Nanobody variants against a Streptomyces ABM domain-containing protein

Target, the ABM domain-containing protein: MPILAYHHSPDWTQELYQATIDQVIPDPDNLPSGMIAHYAAPLEGGGWQVVDVWESAEHHDRFLRERVIPAAQELNAPPFETEMTELYNSLIA

Starting nanobody (VHH): QLQLVESGGGLVQAGGSMRLSCAASRNFSRYEMGWHRQAPGKQRELVAKITFDETDYADSVKGRFTISRDNTKNTVYLQMNSLKVEDTAVYYCAATDLWFDLEYWGQGTQVTVSS

Predicted structure:
């Protein structure tokens, strides 16, 4: 079941995001297993936001466990909040 | 922070089945979720835990109990089959934040298995 995951934090910065993504997705032409799409942008007023689309919650959770959490711990990153829902539709140019 | 609310407990005959639910106040993908139980006069013990898609069970419940999770509903389940009188206890949902190694606990739900 494909899912949409929205990650956000008022405490993440562009620099922290970039350092994290450089570790967890070092080759942008070789996305993690099950990742369909990844979008990242600053939040108005400060902070960072990411929208992911995954083939399943299990693919998302494996990436979080195996790559994101270790990288974030190494970087002393604060946590971010996640909202996850089943994907209803996707239209991509 | 993370709030956990158990439901689904009650009275059941030995040999019967029951499903417990634990509703989390937010997404728990980064948490290890688990069920613990405390029988009268006993220490609280781990029953089952799930981290991502990996599960682990106490020996006393293997083959009878199944833990599962639905991250889009922020809910963890414990399916209990072939219930025995010794399964009578208050069952607690627990979460361990893998990022900070902090624990959160629900208020518990009573399960009573009658012979």
């Amino acid at each position: 079941m494909p899912i949409l995951a929205y990650h956000h934090s008022p405490d993440w910065t562009q620099e922290l995001y970039q350092a994290t993504i450089d570790q967890v997705i070092p080759d942008p032409d070789n996305l993690p297993s099950g990742m369909i799409a990844h979008y990242a942008a600053p939040l108005e007023g400060g902070g960072w936001q990411v929208v992911d689309v995954w083939e399943s919650a299990e693919h998302h959770d494996r990436f979080l466990r195996e790559r994101v959490i270790p990288a974030a711990q190494e970087l002393n990153a604060p946590p971010f909040e996640t909202e996850m829902t089943e994907l209803y539709n996707s239209l991509i140019a | 922070q993370l709030q956990l609310v158990e439901s689904g407990g009650g009275l059941v005959q030995a040999g019967g089945s029951m499903r417990l639910s634990c509703a989390a106040s937010r997404n728990f993908s980064r948490y290890e979720m688990g069920w613990h139980r405390q029988a009268p006069g006993k220490q609280r013990e781990l029953v089952a835990k799930i981290t991502f898609d990996e599960t682990d069970y106490a020996d006393s419940v293997k083959g009878r109990f199944t833990i599962s999770r639905d991250n889009t509903k922020n809910t963890v389940y414990l399916q209990m089959n072939s219930l025995k009188v010794e399964d009578t206890a208050v069952y607690y949902c627990a979460a361990t934040d893998l990022w900070f190694d902090l624990e959160y606990w629900g208020q518990g739900t009573q399960v009573t298995v009658s012979s």

The site spanned a helical stretch of the target from A57 to Q73, a loop from A77 to F80, and a strand from E81 to E86. Numbering is sequential along each chain, not by an antibody scheme. All structures and effects on binding here are a prediction model's presumably reasonable guesses, and none was measured.

The first step was F100->T in CDR3, where the phenylalanine lay against target P79. Predicted binding was much stronger, and the variant became the baseline, the design carried forward. Threonine kept the P79 contact, so the contacts alone did not explain the gain, though the ring may have been more bulk than this spot needed.

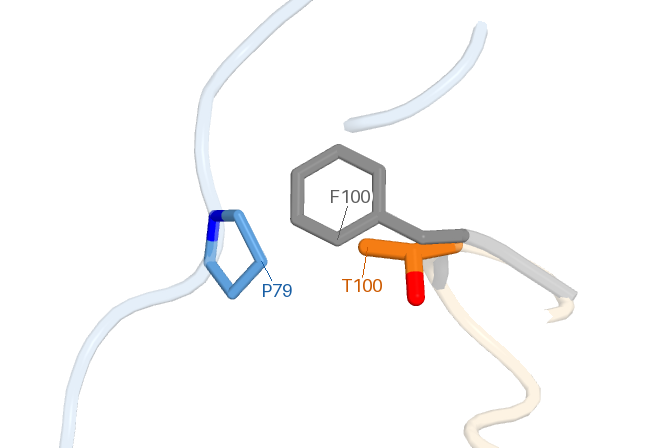
F100->T beside target P79, with the old side chain gray, the new one orange and target residues blue. Here and below, any dashes link polar atoms that lie close in one sampled model; the description keeps to bonds found in a majority of the models.

T100->N then replaced that threonine, which rested on target P79. The variant ranked lower, and T100 stayed. Asparagine only grazed the proline, suggesting that threonine's branched, partly nonpolar side chain met the ring better.

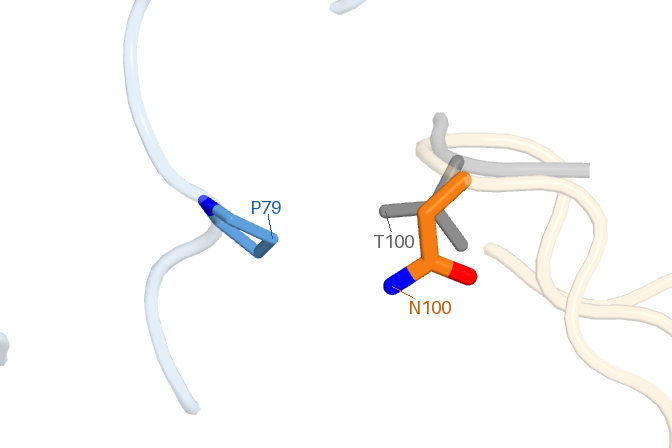
T100->N beside target P79.

Next came S29->D/F52->Q/D53->W. In CDR1, S29 hydrogen-bonded to target D61. In CDR2, F52 lay against target D61 and R65, while D53 formed a salt bridge with target R62 near the like-charged E58. The set was predicted to be damaging. The nanobody adopted another pose, with D29 against target E83, both D29 and Q52 bonded to the M84 backbone, and W53 against I3, A57 and M84 through E86. These contacts apparently did not repay those lost on the helix, but no single substitution could be blamed.

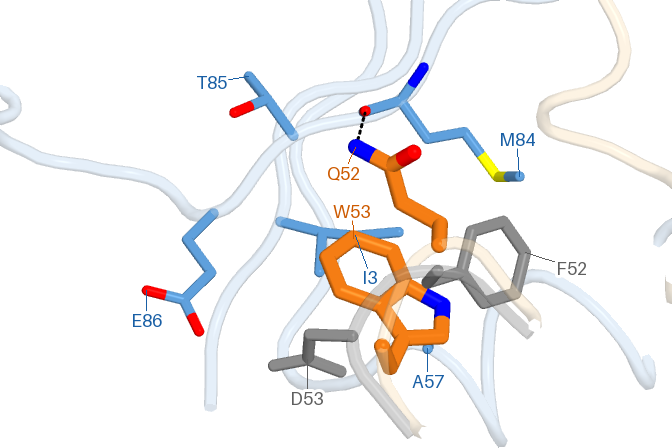
D53->W/F52->Q with target I3, A57, M84, T85 and E86, the old binder overlaid on the new pose.

R30->I changed a CDR1 arginine that touched target L64 and hydrogen-bonded to the F80 backbone. It ranked far lower, and the nanobody could not be placed reliably. An isoleucine side chain cannot donate that hydrogen bond, which may have helped anchor CDR1.

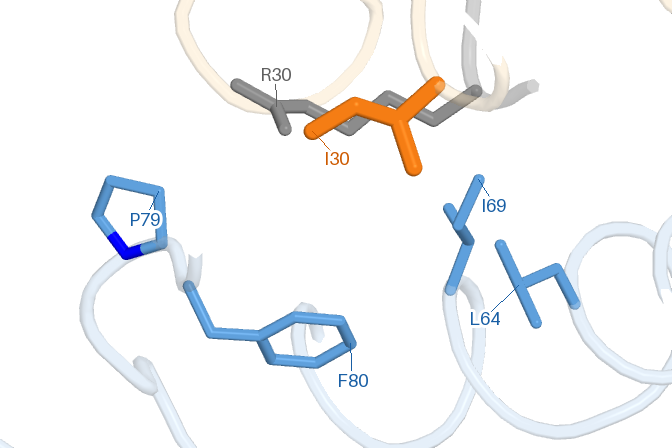
R30->I with target L64, I69, P79 and F80.

With F52->K, lysine replaced the ring lying on target D61 and R65. Predicted binding was much weaker, and no dependable pose emerged. A positive charge near target R62 and R65 was plausibly unwelcome, despite the acids nearby.

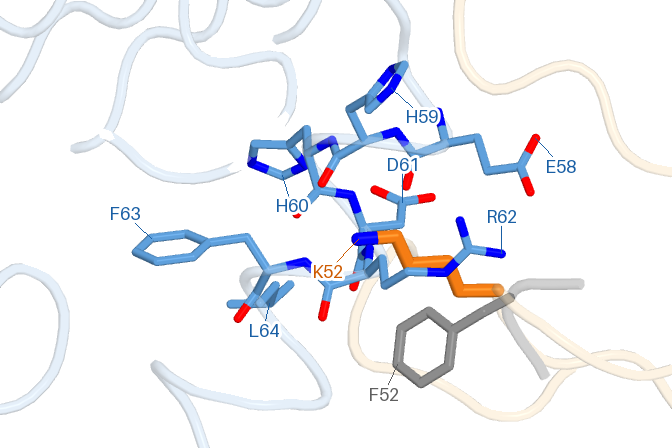
F52->K with target E58 through L64, the variant overlaid on the earlier pose.

D53->W was then tried alone, removing the binder's salt bridge to target R62. This was predicted to be severely damaging. The pose changed, leaving the tryptophan against target A57, E58 and D61. The lost charge pair, the added bulk or both probably unsettled the original orientation.

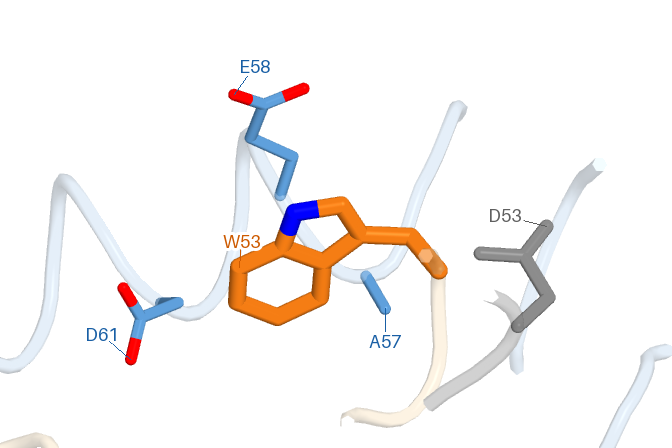
D53->W with target A57, E58 and D61, the old binder overlaid on the new pose.

F52->V returned to the phenylalanine over target D61 and R65. The variant ranked higher and became the baseline. Valine touched target E58 and D61, binder L98 gained contact with target R65, and binder D53 came near the like-charged target E66. A compact nonpolar group may have fitted against the helix more easily than a ring or a long polar chain.

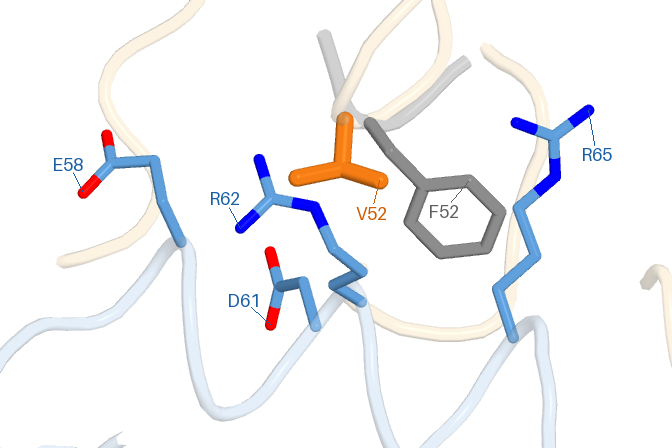
F52->V with target E58, D61, R62 and R65.

In CDR3, L98->E altered a leucine that leaned on target R65 and bonded through its backbone to Q73. It ranked far below the baseline. Although glutamate might have paired with the arginine, no trustworthy pose was found. The position may have needed a nonpolar side chain of moderate size.

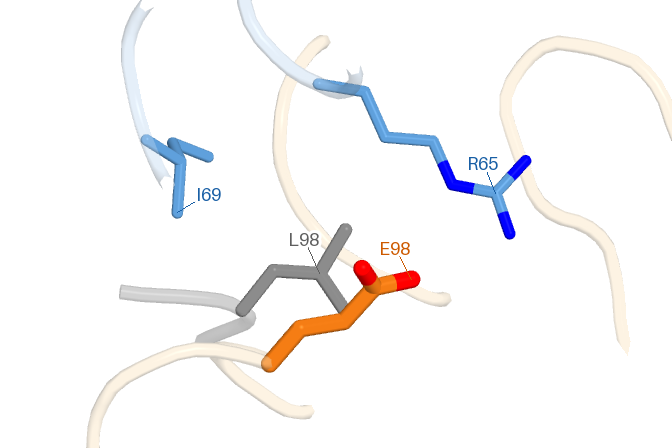
L98->E with target R65 and I69, the variant overlaid on the earlier pose.

The next step was R26->K/F28->I/T51->V. Binder R26 formed a salt bridge with target E81, F28 had no consistent target contact, and T51 only brushed target R65. The combination was predicted to be advantageous and became the baseline. K26 kept the bridge, I28 still lacked a steady partner, and V51 settled against R65. Binder V52 traded target E58 for R65, framework T72 gained target T85, and binder D53 was no longer close to target E66. Better packing around R65 may have helped, but no substitution was tested separately.

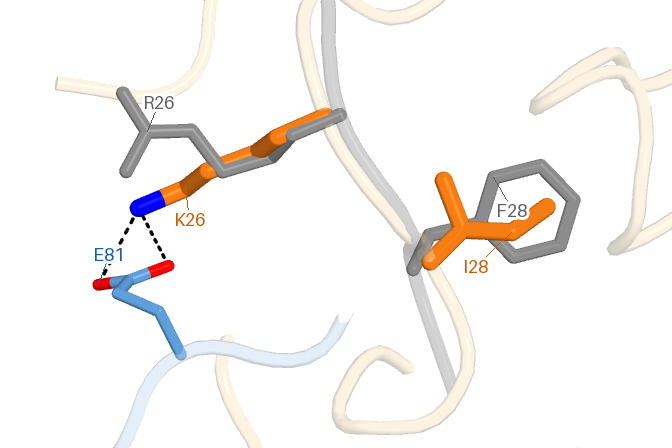
R26->K/F28->I with target E81.

N27->Y enlarged a CDR1 residue that sat against target T82. Predicted binding was far weaker. Tyrosine reached target T82, E83 and M84, but binder S29 lost its hydrogen bond to target D61, as though the ring had displaced the loop.

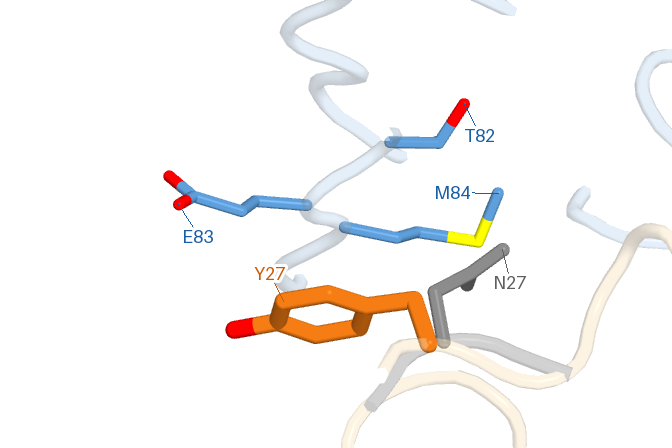
N27->Y with target T82, E83 and M84.

W99->F changed the CDR3 tryptophan nestled among target W12, I69, A72 and A77 through F80, with hydrogen bonds to Q73 and the A77 backbone. The variant ranked lower. Phenylalanine kept the backbone bond to Q73 but lost W12, F80 and the A77 bond, while binder R30 lost contact with target P79. The pocket seemed to suit the larger indole and its NH donor.

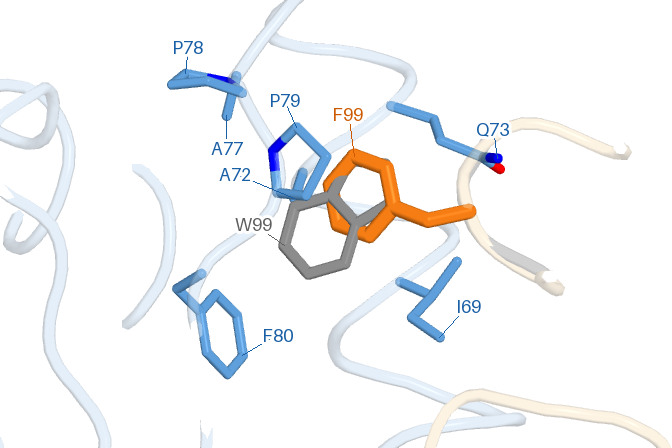
W99->F with target I69, A72, Q73 and A77 through F80.

N27->E put an acid in place of the asparagine on target T82. It was predicted to be damaging. Glutamate touched both T82 and M84, so the contacts gave no clear cause, though its length or charge may have fitted poorly.

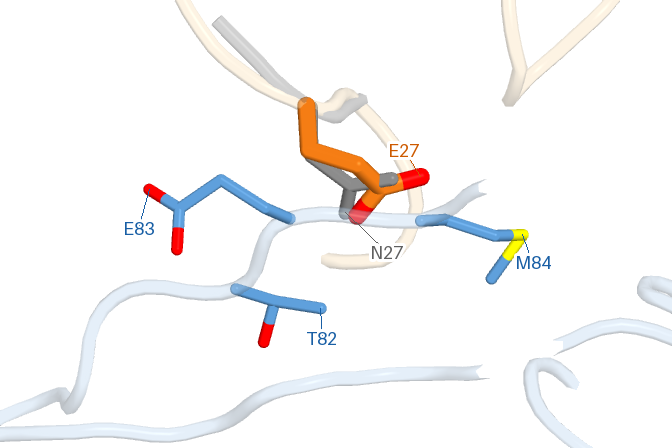
N27->E with target T82, E83 and M84.

At the same contact with target T82, the following step was N27->F. It ranked much lower. The ring met target H60, T82 and M84, and binder S29 gained packing against target D61. As with tyrosine, wider contact did not help, perhaps because an aromatic group strained CDR1.

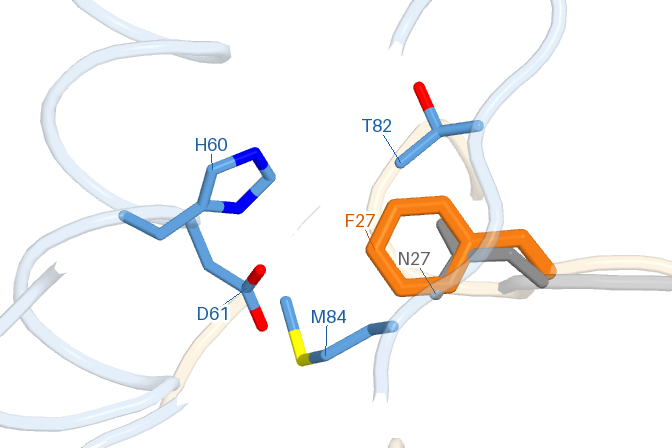
N27->F with target H60, D61, T82 and M84.

N27->L exchanged the amide beside target T82 for a nonpolar group of similar shape. Predicted binding was weaker. Leucine touched T82 and M84, but binder R30 lost target P79, framework N71 lost its hydrogen bond to target D61, and T72 lost target T85. Every replacement here reached M84 yet ranked lower, suggesting that short, neutral, polar asparagine best preserved the loop's fit.

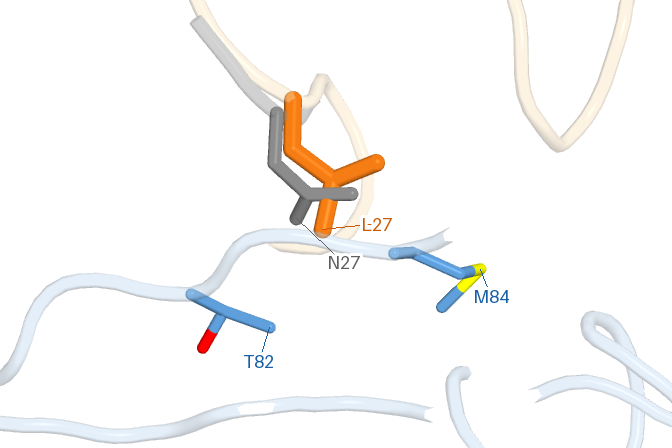
N27->L with target T82 and M84.

R30->V/V51->W/W99->F involved all three CDRs. Binder R30 contacted target P79 and the F80 backbone, V51 rested on target R65, and W99 filled the pocket between helix and loop. The variant ranked far lower and had no reliable placement. Changes at R30 and W99 had already been unfavorable alone, so the part played by W51 remained unknown.

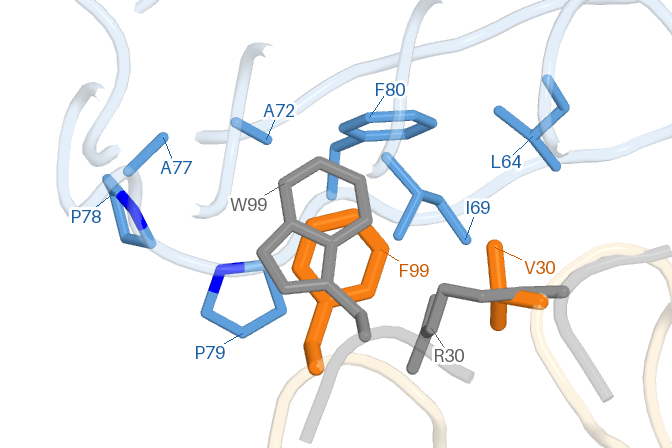
W99->F/R30->V with target L64, I69, A72 and A77 through F80.

T96->V altered a CDR3 residue with no persistent target contact. It was predicted to be tolerated, ranking about level, and the baseline kept T96. Valine is similar in shape and likewise found no steady partner, which probably explained the indifference.

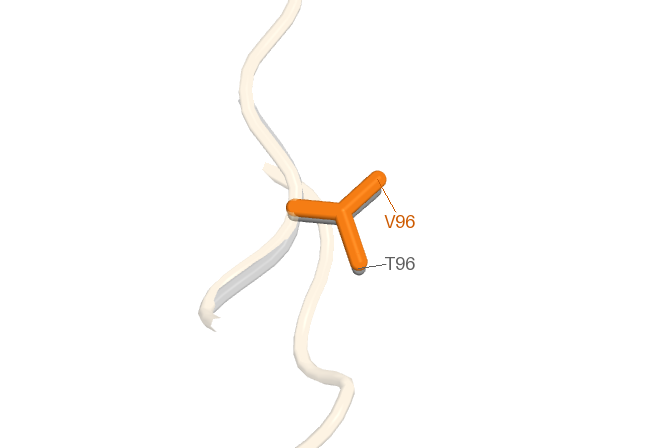
T96->V, with no target residue near enough to draw.

In S29->V/E54->Q/L98->W, the serine had hydrogen-bonded to target D61, the glutamate had paired with target R65, and the leucine backbone had bonded to target Q73. Predicted binding was much weaker. V29 touched target D61, L64 and T82 without the hydrogen bond, Q54 had no stable contact, and W98 kept the Q73 bond while lying on target R65 and I69. Framework R69 lost its salt bridge to target D61, and binder R30 and T72 lost target P79 and M84, respectively. Trading polar pairs for packing probably hurt, though the substitutions could not be separated.

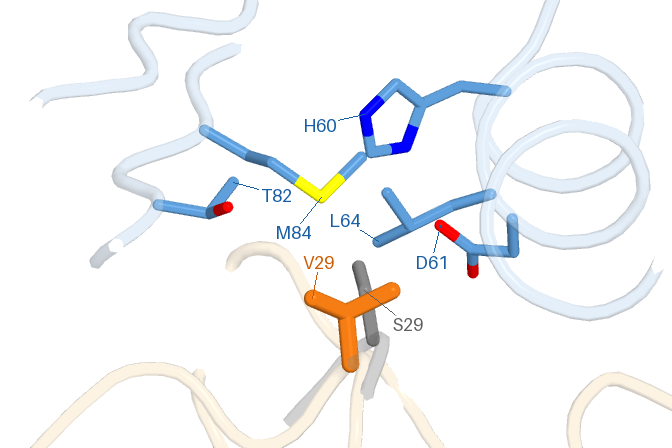
S29->V with target H60, D61, L64, T82 and M84.

The best design overall carried R26->K/F28->I/T51->V/F52->V/F100->T. It ranked far above the start, and its interface was predicted with confidence.

Final nanobody: QLQLVESGGGLVQAGGSMRLSCAASKNISRYEMGWHRQAPGKQRELVAKIVVDETDYADSVKGRFTISRDNTKNTVYLQMNSLKVEDTAVYYCAATDLWTDLEYWGQGTQVTVSS

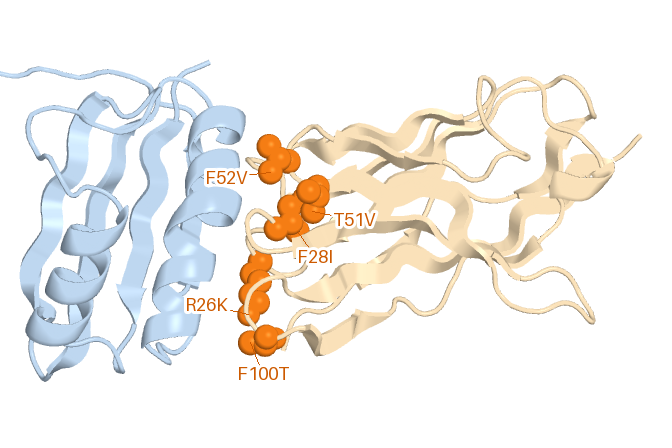
The final complex, with the target pale blue, the binder pale orange and side chains that differ from the start as orange spheres.

The predictions favored one large aromatic anchor, binder W99, between the target's helix and loop, flanked by L98 and a compact T100 on target P79. Along the charged helix they favored small nonpolar side chains at binder 52 and possibly 51, acids at 53 and 54 facing target R62 and R65, and binder S29, R69 and N71 as polar partners for target D61. Toward the strand, the preferred design had a positive residue at 26 for target E81, asparagine at 27 against target T82, arginine at 30 for the target F80 backbone, and T72 on target M84 and T85. The predictions argued against aromatic rings at binder 27 or 53, lysine at 52, glutamate at 98, a smaller ring at 99, and giving up hydrogen bonds or salt bridges for extra nonpolar contact.